The target is a DUF222 domain-containing protein from Actinomycetospora.

Target sequence: MSERGVGVVERELLDRARDAEIARRRDHYRRLELVAELDRQGVAACTGDRGVDRLLQVQWNLDKAQVQRLVDEAADLIARRSLQGEPLPPRLPCAAAVAAEGAIGPEHIVVIRRTMARLDRVDGLDPEDWVEAERSLAEQAVLLPPAALTKYAAAVLARLDPDGVAPPEGEDRCDELHVVRRRDGRLDFK

Starting binder: QEEEEERRERLRAAFESAARFLRRFGSEEKVEKFEKSYERFFDGPDGRSSEEVLDDLAEAAADAFV

The predicted pose of the binder on its target:
């Protein structure tokens, strides 16, 4: 019948591999939850450290850049609390939801966070456009690899922040869903 | 086959999601042009990788937002 068919054994292995990747992505989100909780509980004060970022560098033997990324991601993706203790949603609720499910990876998260940070600086941006841009980016992140998501995000920026998007030198500016960096290839993130 | 069908469904979902967002900002004409380009990307030449097809799709979507 089919020499190229995927049999039961191959499908089961594919499913196991997919589940393992999802679990890895969920564990990343769990790490962010723990970072946020360490900060909220003031654990650094109990250990004599000046903040959760220093605590993690020392106690967990991590580089400053690794810790800063974890802290910054937690600030965007983990539910917050007001000074009165009231629950607040994550700053990026749509991205947080798909990250918590393990549906997107760390590189997708970087793209979404960078894009939304740029949109946060757009004076006069319609709040509904901000919400829909984040929703669209989260939806695309589930479906596209990070390089394609980057192109999509660049197009969103070009549309929503035409005056504030300064093209990096060497960038081929595009005003569509994905502003592509054809001169730099597909993997130029910040 | 099931793997190829899943891939095509995923690409279709990406295309439809992008069109939904495009509809917020673009004219109905641009949205229609973007939606009509769908089949060209899935009838692409043999031998292109999934990454190449996704890059081309993203690039065409970006052009349609102009």
């Amino acid at each position: 019948m089919s020499e190229r068919g995927v049999g039961v054994v191959e499908r089961e292995l594919l499913d196991r591999a997919r589940d393992a990747e999802i679990a890895r992505r969920r564990d990343h989100y769990r790490r962010l939850e723990l970072v946020a909780e360490l900060d909220r509980q003031g654990v650094a004060a109990c250990t004599g450290d000046r903040g959760v970022d220093r605590l993690l560098q020392v106690q967990w033997n991590l580089d400053k850049a690794q810790v800063q990324r974890l802290v910054d991601e937690a600030a965007d993706l983990i539910a917050r609390r007001s000074l009165q203790g009231e629950p607040l949603p994550p700053r990026l609720p749509c991205a947080a939801a798909v990250a918590a499910e393990g549906a997107i990876g760390p590189e997708h998260i970087v793209v979404i966070r960078r894009t939304m940070a740029r949109l946060d600086r757009v004076d006069g941006l319609d709040p509904e456009d901000w919400v829909e841009a984040e929703r669209s980016l989260a939806e695309q992140a589930v479906l596209l690899p990070p390089a394609a998501l980057t192109k999509y995000a660049a197009a969103v920026l070009a549309r929503l922040d035409p005056d504030g998007v300064a093209p990096p030198e060497g960038e081929d500016r595009c005003d569509e869903l994905h502003v592509v960096r054809r001169r730099d290839g597909r993997l130029d993130f910040k | 086959q099931e793997e190829e069908e899943e891939r095509r469904e995923r690409l279709r979902a990406a295309f439809e999601s992008a069109a939904r967002f495009l509809r917020r900002f673009g004219s109905e004409e641009k949205v229609e042009k973007f939606e009509k380009s769908y089949e060209r990307f899935f009838d692409g030449p043999d031998g292109r990788s999934s990454e190449e097809v996704l890059d081309d799709l993203a690039e065409a979507a970006a052009d349609a937002f102009v």

Every structure and every change in binding described here is a computed prediction, and none has been confirmed by measurement.

## R24I

Would you keep the R24I mutant or drop it? Drop it; predicted binding suffers. In the binder's first helix, R24 lies against the target's E128 and E132 and forms salt bridges with E128 and D129. Isoleucine is shorter and uncharged, probably a poor match for this acidic patch, and the mutant cannot be placed reliably on the target.

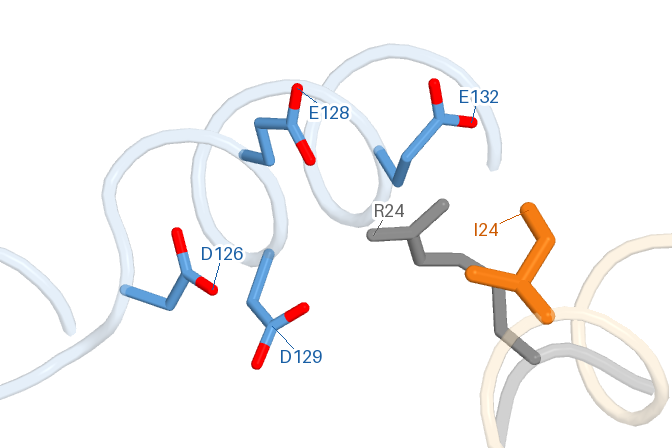
R24I near the target's D126, E128, D129 and E132, with the old side chain gray, the new one orange and target residues blue. In every panel, a dashed line is a polar contact in that particular model; the text counts only contacts that most of the models share.

## S17H

Is S17H worth pursuing? No, it is predicted to bind far worse. S17, also in the first helix, hydrogen-bonds to the target's E139 and Q140. With histidine, no dependable binding arrangement emerges. The ring can make hydrogen bonds too, so its bulk is the likelier problem.

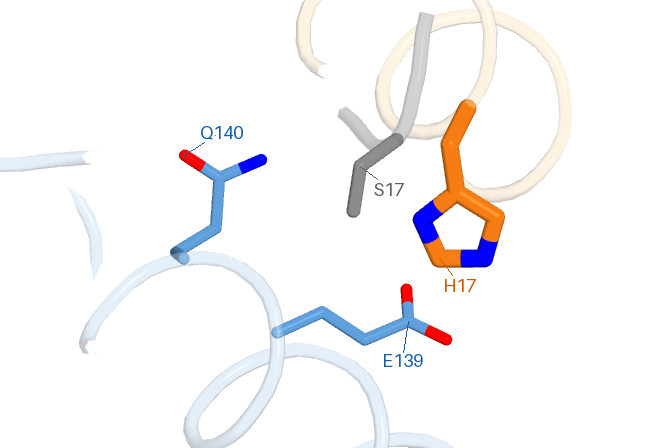
S17H laid onto the earlier design's pose, beside the target's E139 and Q140.

## S17E

Is S17E likely to make the binder stickier? No, it is predicted to be much less sticky, and its placement is again uncertain. Glutamate is longer than serine and would bring a negative charge toward the target's E139. Repulsion may contribute, but what it shares with histidine is extra size.

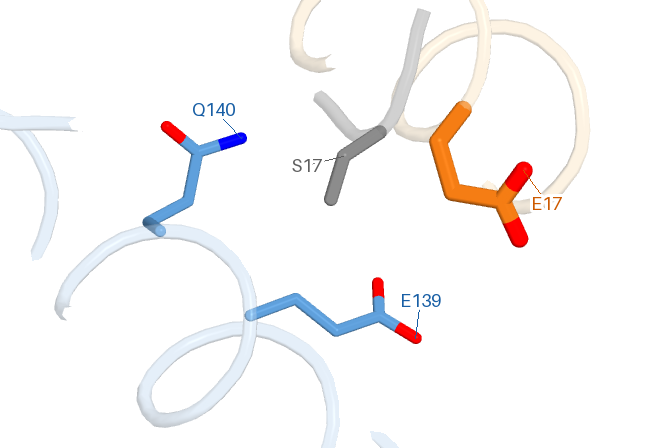
S17E laid onto the earlier design's pose, with the target's E139 and Q140.

## R20K

Does the R20K mutant bind more tightly than the current lead, still the starting design? No; computed binding is weaker. R20, in the first helix, forms a salt bridge with the target's E139, while the mutant has no well-defined fit. Lysine preserves the charge, so arginine's longer reach and broad hydrogen-bonding tip may be what matter.

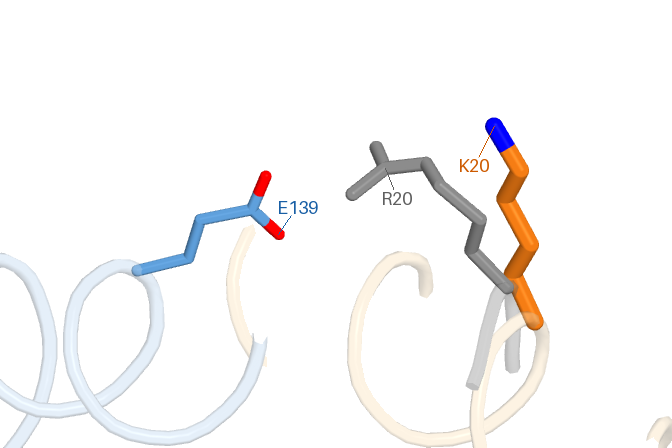
R20K beside the target's E139.

## F21W

Would you rate F21W as positive, negative or null for affinity? Negative, by the prediction. From the first helix, F21 nestles among the target's E132, A133, S136 and V156. Tryptophan's double ring may be too large for that space, and the mutant settles into no trustworthy arrangement.

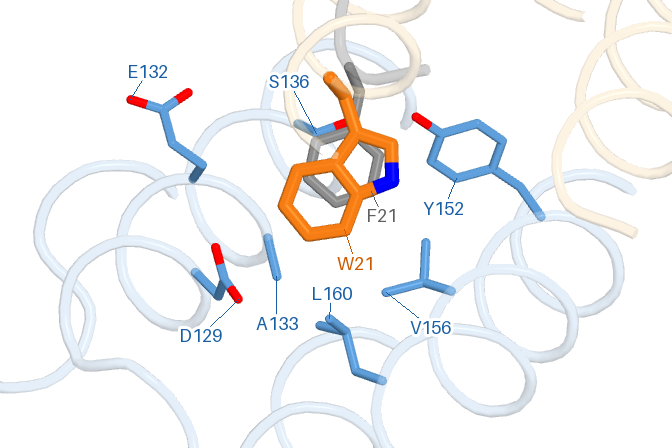
F21W among target residues including E132, A133, S136 and V156.

## R10M

Would you keep R10M or drop it? Either way; predicted binding hardly moves. R10, in the first helix, only grazes the target's L143, whereas methionine rests against it, and the binder shifts position. A nonpolar side chain suits a leucine neighbor, but the contact brings no net gain, so the current lead stays.

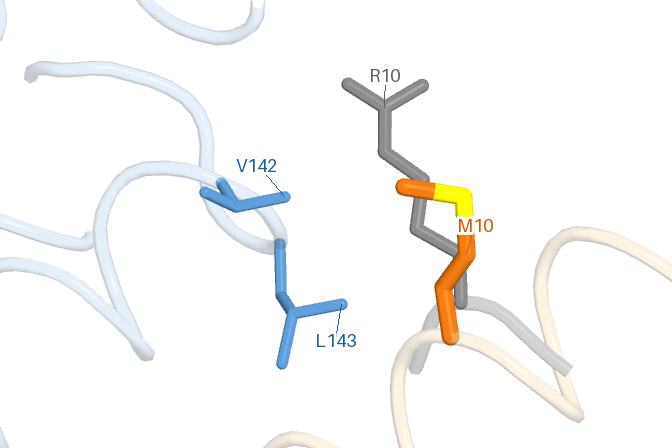
R10M near the target's V142 and L143.

## E3I and F21L

Is a mutant carrying both E3I and F21L worth pursuing? Not for binding, which is predicted to be about the same. Near the start of the first helix, E3 brushes the target's V6 and L14, while isoleucine makes no lasting contact. L21 still meets the target's E132, S136 and V156, though not A133. The binder's R24 gains a salt bridge to the target's D126, and its F65 reaches the target's Y152. Position 21 seems to tolerate a smaller hydrophobic residue, although the edits could offset each other. Neither is kept.

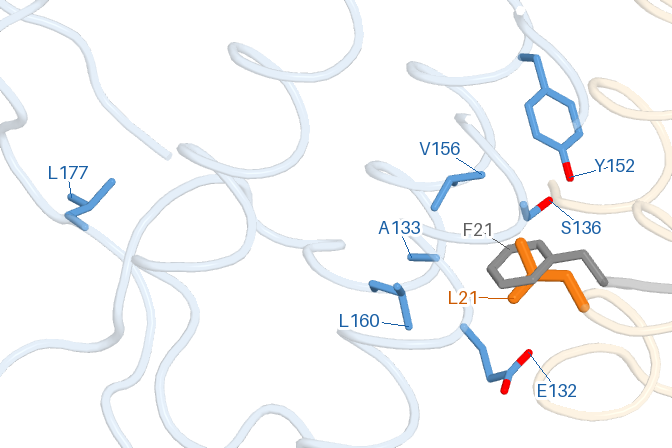
F21L among target residues including E132, A133, S136 and V156.

## A61F

Is A61F likely to make the binder stickier? Yes, stickier in the prediction. A61, in the third helix, has no consistent contact with the target. Phenylalanine reaches the target's Y152 and A155, and the binder adjusts its position. The ring probably helps by covering nonpolar surface that alanine leaves open. This mutant becomes the current lead.

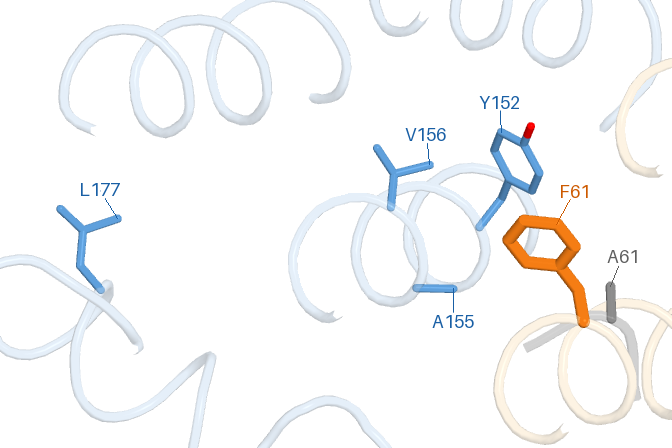
A61F with the target's Y152, A155, V156 and L177.

## E3K

Does E3K bind more tightly than the current lead? No; modelled binding is weaker. E3 just skims the target's L14, and lysine holds no steady contact. Farther along the helix, the binder's S17 loses its hydrogen bond to the target's Q140. Isoleucine also lacked contact here, with no net penalty alongside F21L, so the local contacts do not explain this result.

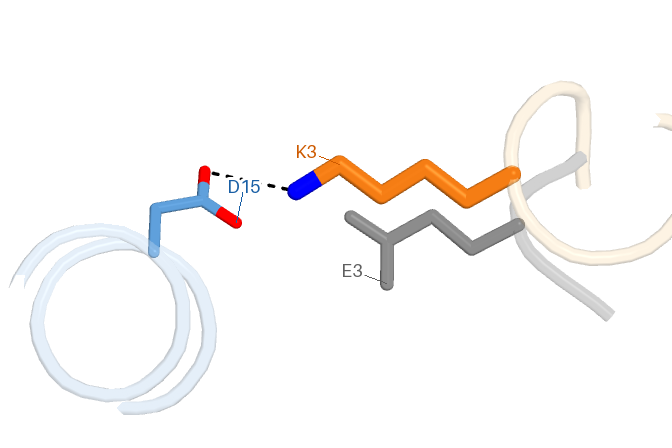
E3K near the target's D15, with the old binder laid onto the new pose.

## D55F

Is D55F positive, negative or null for affinity? Strongly negative, as computed. D55, in the third helix, forms a salt bridge with the target's K151 in the starting design but only brushes it in the current lead. Phenylalanine lies against the target's P145, A147 and A148. The binder's L54, A58 and E59 gain contacts with the target's L144, A148 and K151 respectively, while its A14 loses touch with L144. These contacts do not account for so large a drop, though removing a negative charge near K151 may play a part.

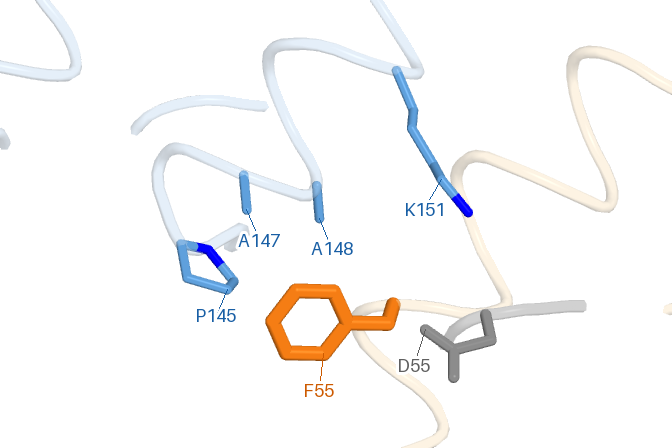
D55F beside the target's P145, A147, A148 and K151.

## A58L

Would you keep A58L or drop it? Keep it; predicted binding improves. A58, in the third helix, touches the target's K151. Leucine retains that contact and extends to A148 and Y152, plausibly filling a gap lined by the alanine, the tyrosine ring and the lysine's hydrocarbon stem. The binder's F25 gives up a backbone hydrogen bond to the target's R159, apparently an affordable loss. The current lead now carries A61F and A58L.

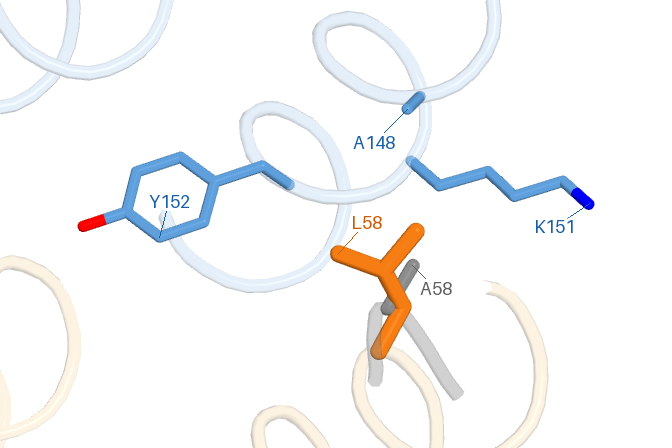
A58L with the target's A148, K151 and Y152.

## S17H and L58F

Is the combination of S17H and L58F worth pursuing? No, it is expected to bind far worse. H17 only skims the target's E139, Q140 and L143, without serine's hydrogen bonds. F58 meets the target's A148, K151 and Y152, just as leucine does. S17H alone was already very costly and could explain the decline, so we cannot judge phenylalanine at 58 separately.

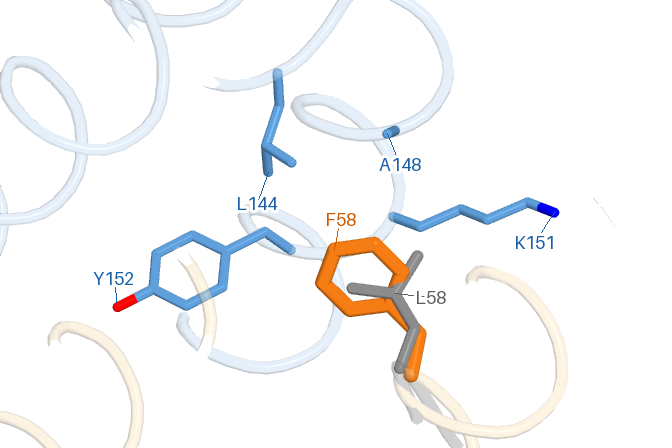
L58F among the target's L144, A148, K151 and Y152.

## F21E and L54M

Are F21E and L54M together likely to make the binder stickier? No, the prediction is far less sticky, with no reliable placement on the target. In the current lead, F21 sits among the target's E132, A133, S136 and V156, and L54, in the third helix, leans on its A148. Trading a hydrophobic ring for a negative charge beside E132 looks the harsher edit, but neither is tested alone.

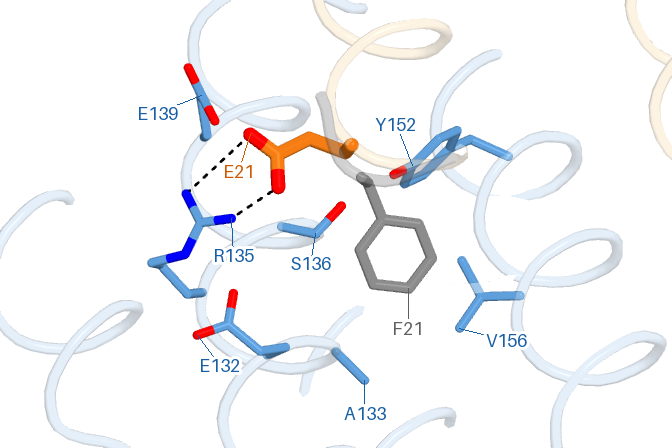
F21E amid target residues including E132, A133, S136 and V156.

## A13Q

Does A13Q bind more tightly than the current lead? No, predicted binding is essentially unchanged. Alanine and glutamine both rest on the target's L143 from the first helix. There seems to be room for the longer side chain, but its amide finds no new partner, and A13 stays.

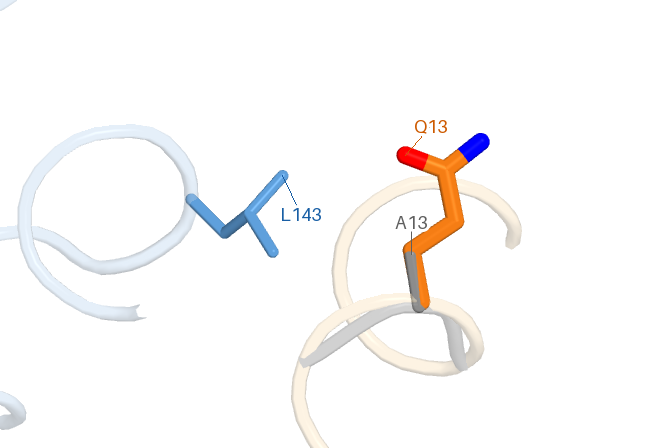
A13Q beside the target's L143.

## S17G and F65A

How would you rate S17G with F65A: positive, negative or null for affinity? Positive, according to the prediction. Glycine gives up serine's hydrogen bonds and only lightly touches the target's E139, Q140 and Y152. Near the end of the third helix, F65 lies against the target's A155 and R159, and alanine retains only A155.

Neighboring contacts rearrange. The binder's F21 leaves the target's E132 and A133 and picks up R159, while the binder's F25 gains E132 and recovers its backbone hydrogen bond to R159. The binder's A18 loses contact with the target's Y152. Smaller side chains may let the helices settle more comfortably, which would fit the trouble with larger residues at 17, but neither edit can take the credit alone. Both join the current lead.

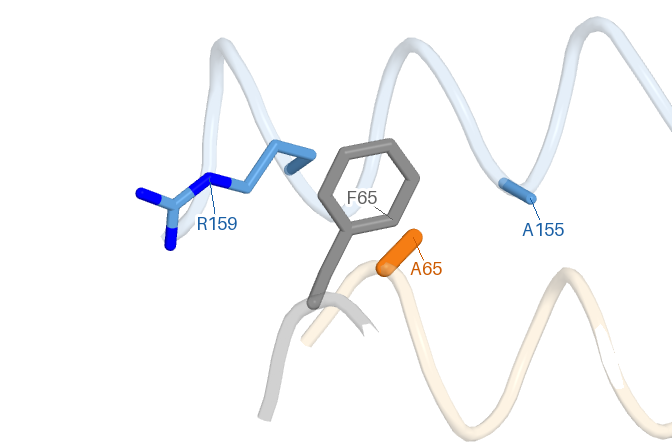
F65A near the target's A155 and R159.

## D43E

Would you keep D43E or drop it? Either way; computed binding stays about level. Position 43 is in the second helix, where neither aspartate nor glutamate has a persistent contact with the target. Lengthening an acidic side chain away from the interface should matter little, and the current lead stands.

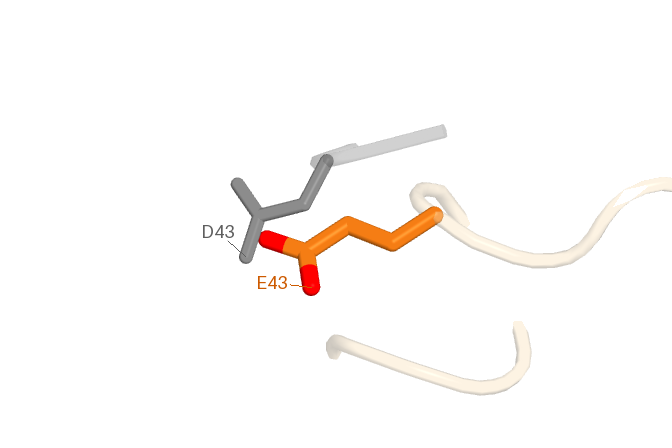
D43E with the old binder laid onto the new pose and no target residue close enough to draw.

## R7H

Is R7H worth pursuing? Not for binding, which is predicted to stay much the same. Neither arginine nor histidine at this first-helix position holds on to the target. The binder's E2 loses its salt bridge with the target's R11 at no evident cost, suggesting that this pairing is dispensable. The edit is not carried forward.

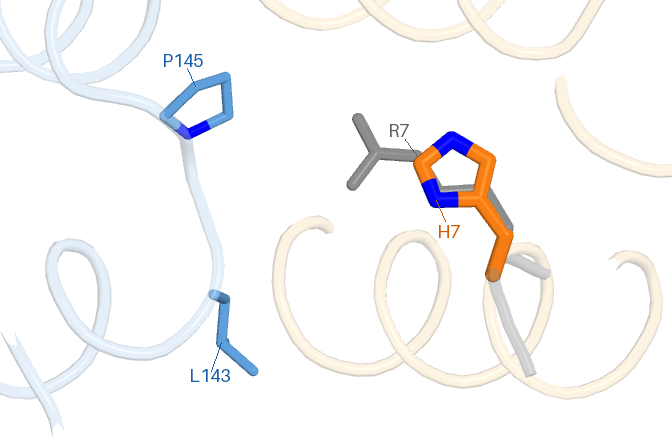
R7H with the target's L143 and P145.

## What the target wants

The best design carries S17G, A58L, A61F and F65A. It is predicted to bind far better than the starting design, and its interface is modelled with confidence.

Final binder: QEEEEERRERLRAAFEGAARFLRRFGSEEKVEKFEKSYERFFDGPDGRSSEEVLDDLLEAFADAAV

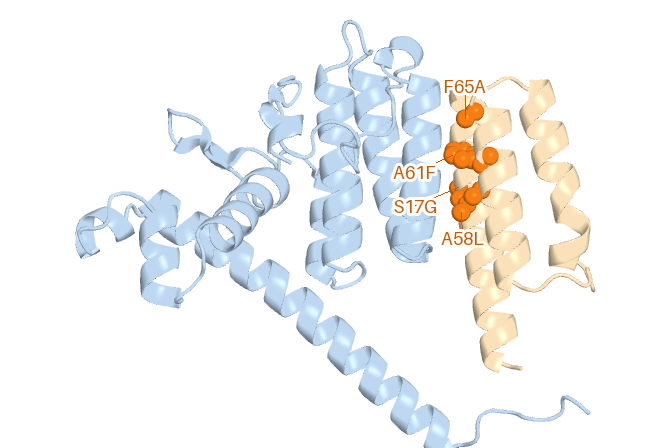
The final complex, with the target pale blue, the binder pale orange and side chains that differ from the start shown as orange spheres.

On the binder's third helix, the predictions favor substantial hydrophobic side chains at 58 and 61. L58 covers the target's A148, K151 and Y152, and F61 covers its Y152, A155 and V156. The binder's L54, A65 and V66 flank them, resting on the target's A148, A155 and A158.

On the first helix, the predictions favor arginine at 20 and 24, paired with the target's E139 and D129, even though R20 also lies near the target's positively charged R135. Position 21 appears to need a hydrophobic residue no larger than phenylalanine, which ends up against the target's V156 and R159. Position 17 does best small, with glycine favored in the company of A65. The binder's F25 against the target's D129, E132 and L160, and its A14 against Q140 and L143, also support the interface, though neither is varied.

The predictions argue against larger residues at binder position 17, tryptophan and probably glutamate at 21, lysine at 3 or 20, isoleucine at 24 and phenylalanine at 55. The edits tried at 7, 10, 13 and 43 make little difference. Added contact is not enough in itself: it improves predicted binding where it covers the surface around the target's Y152.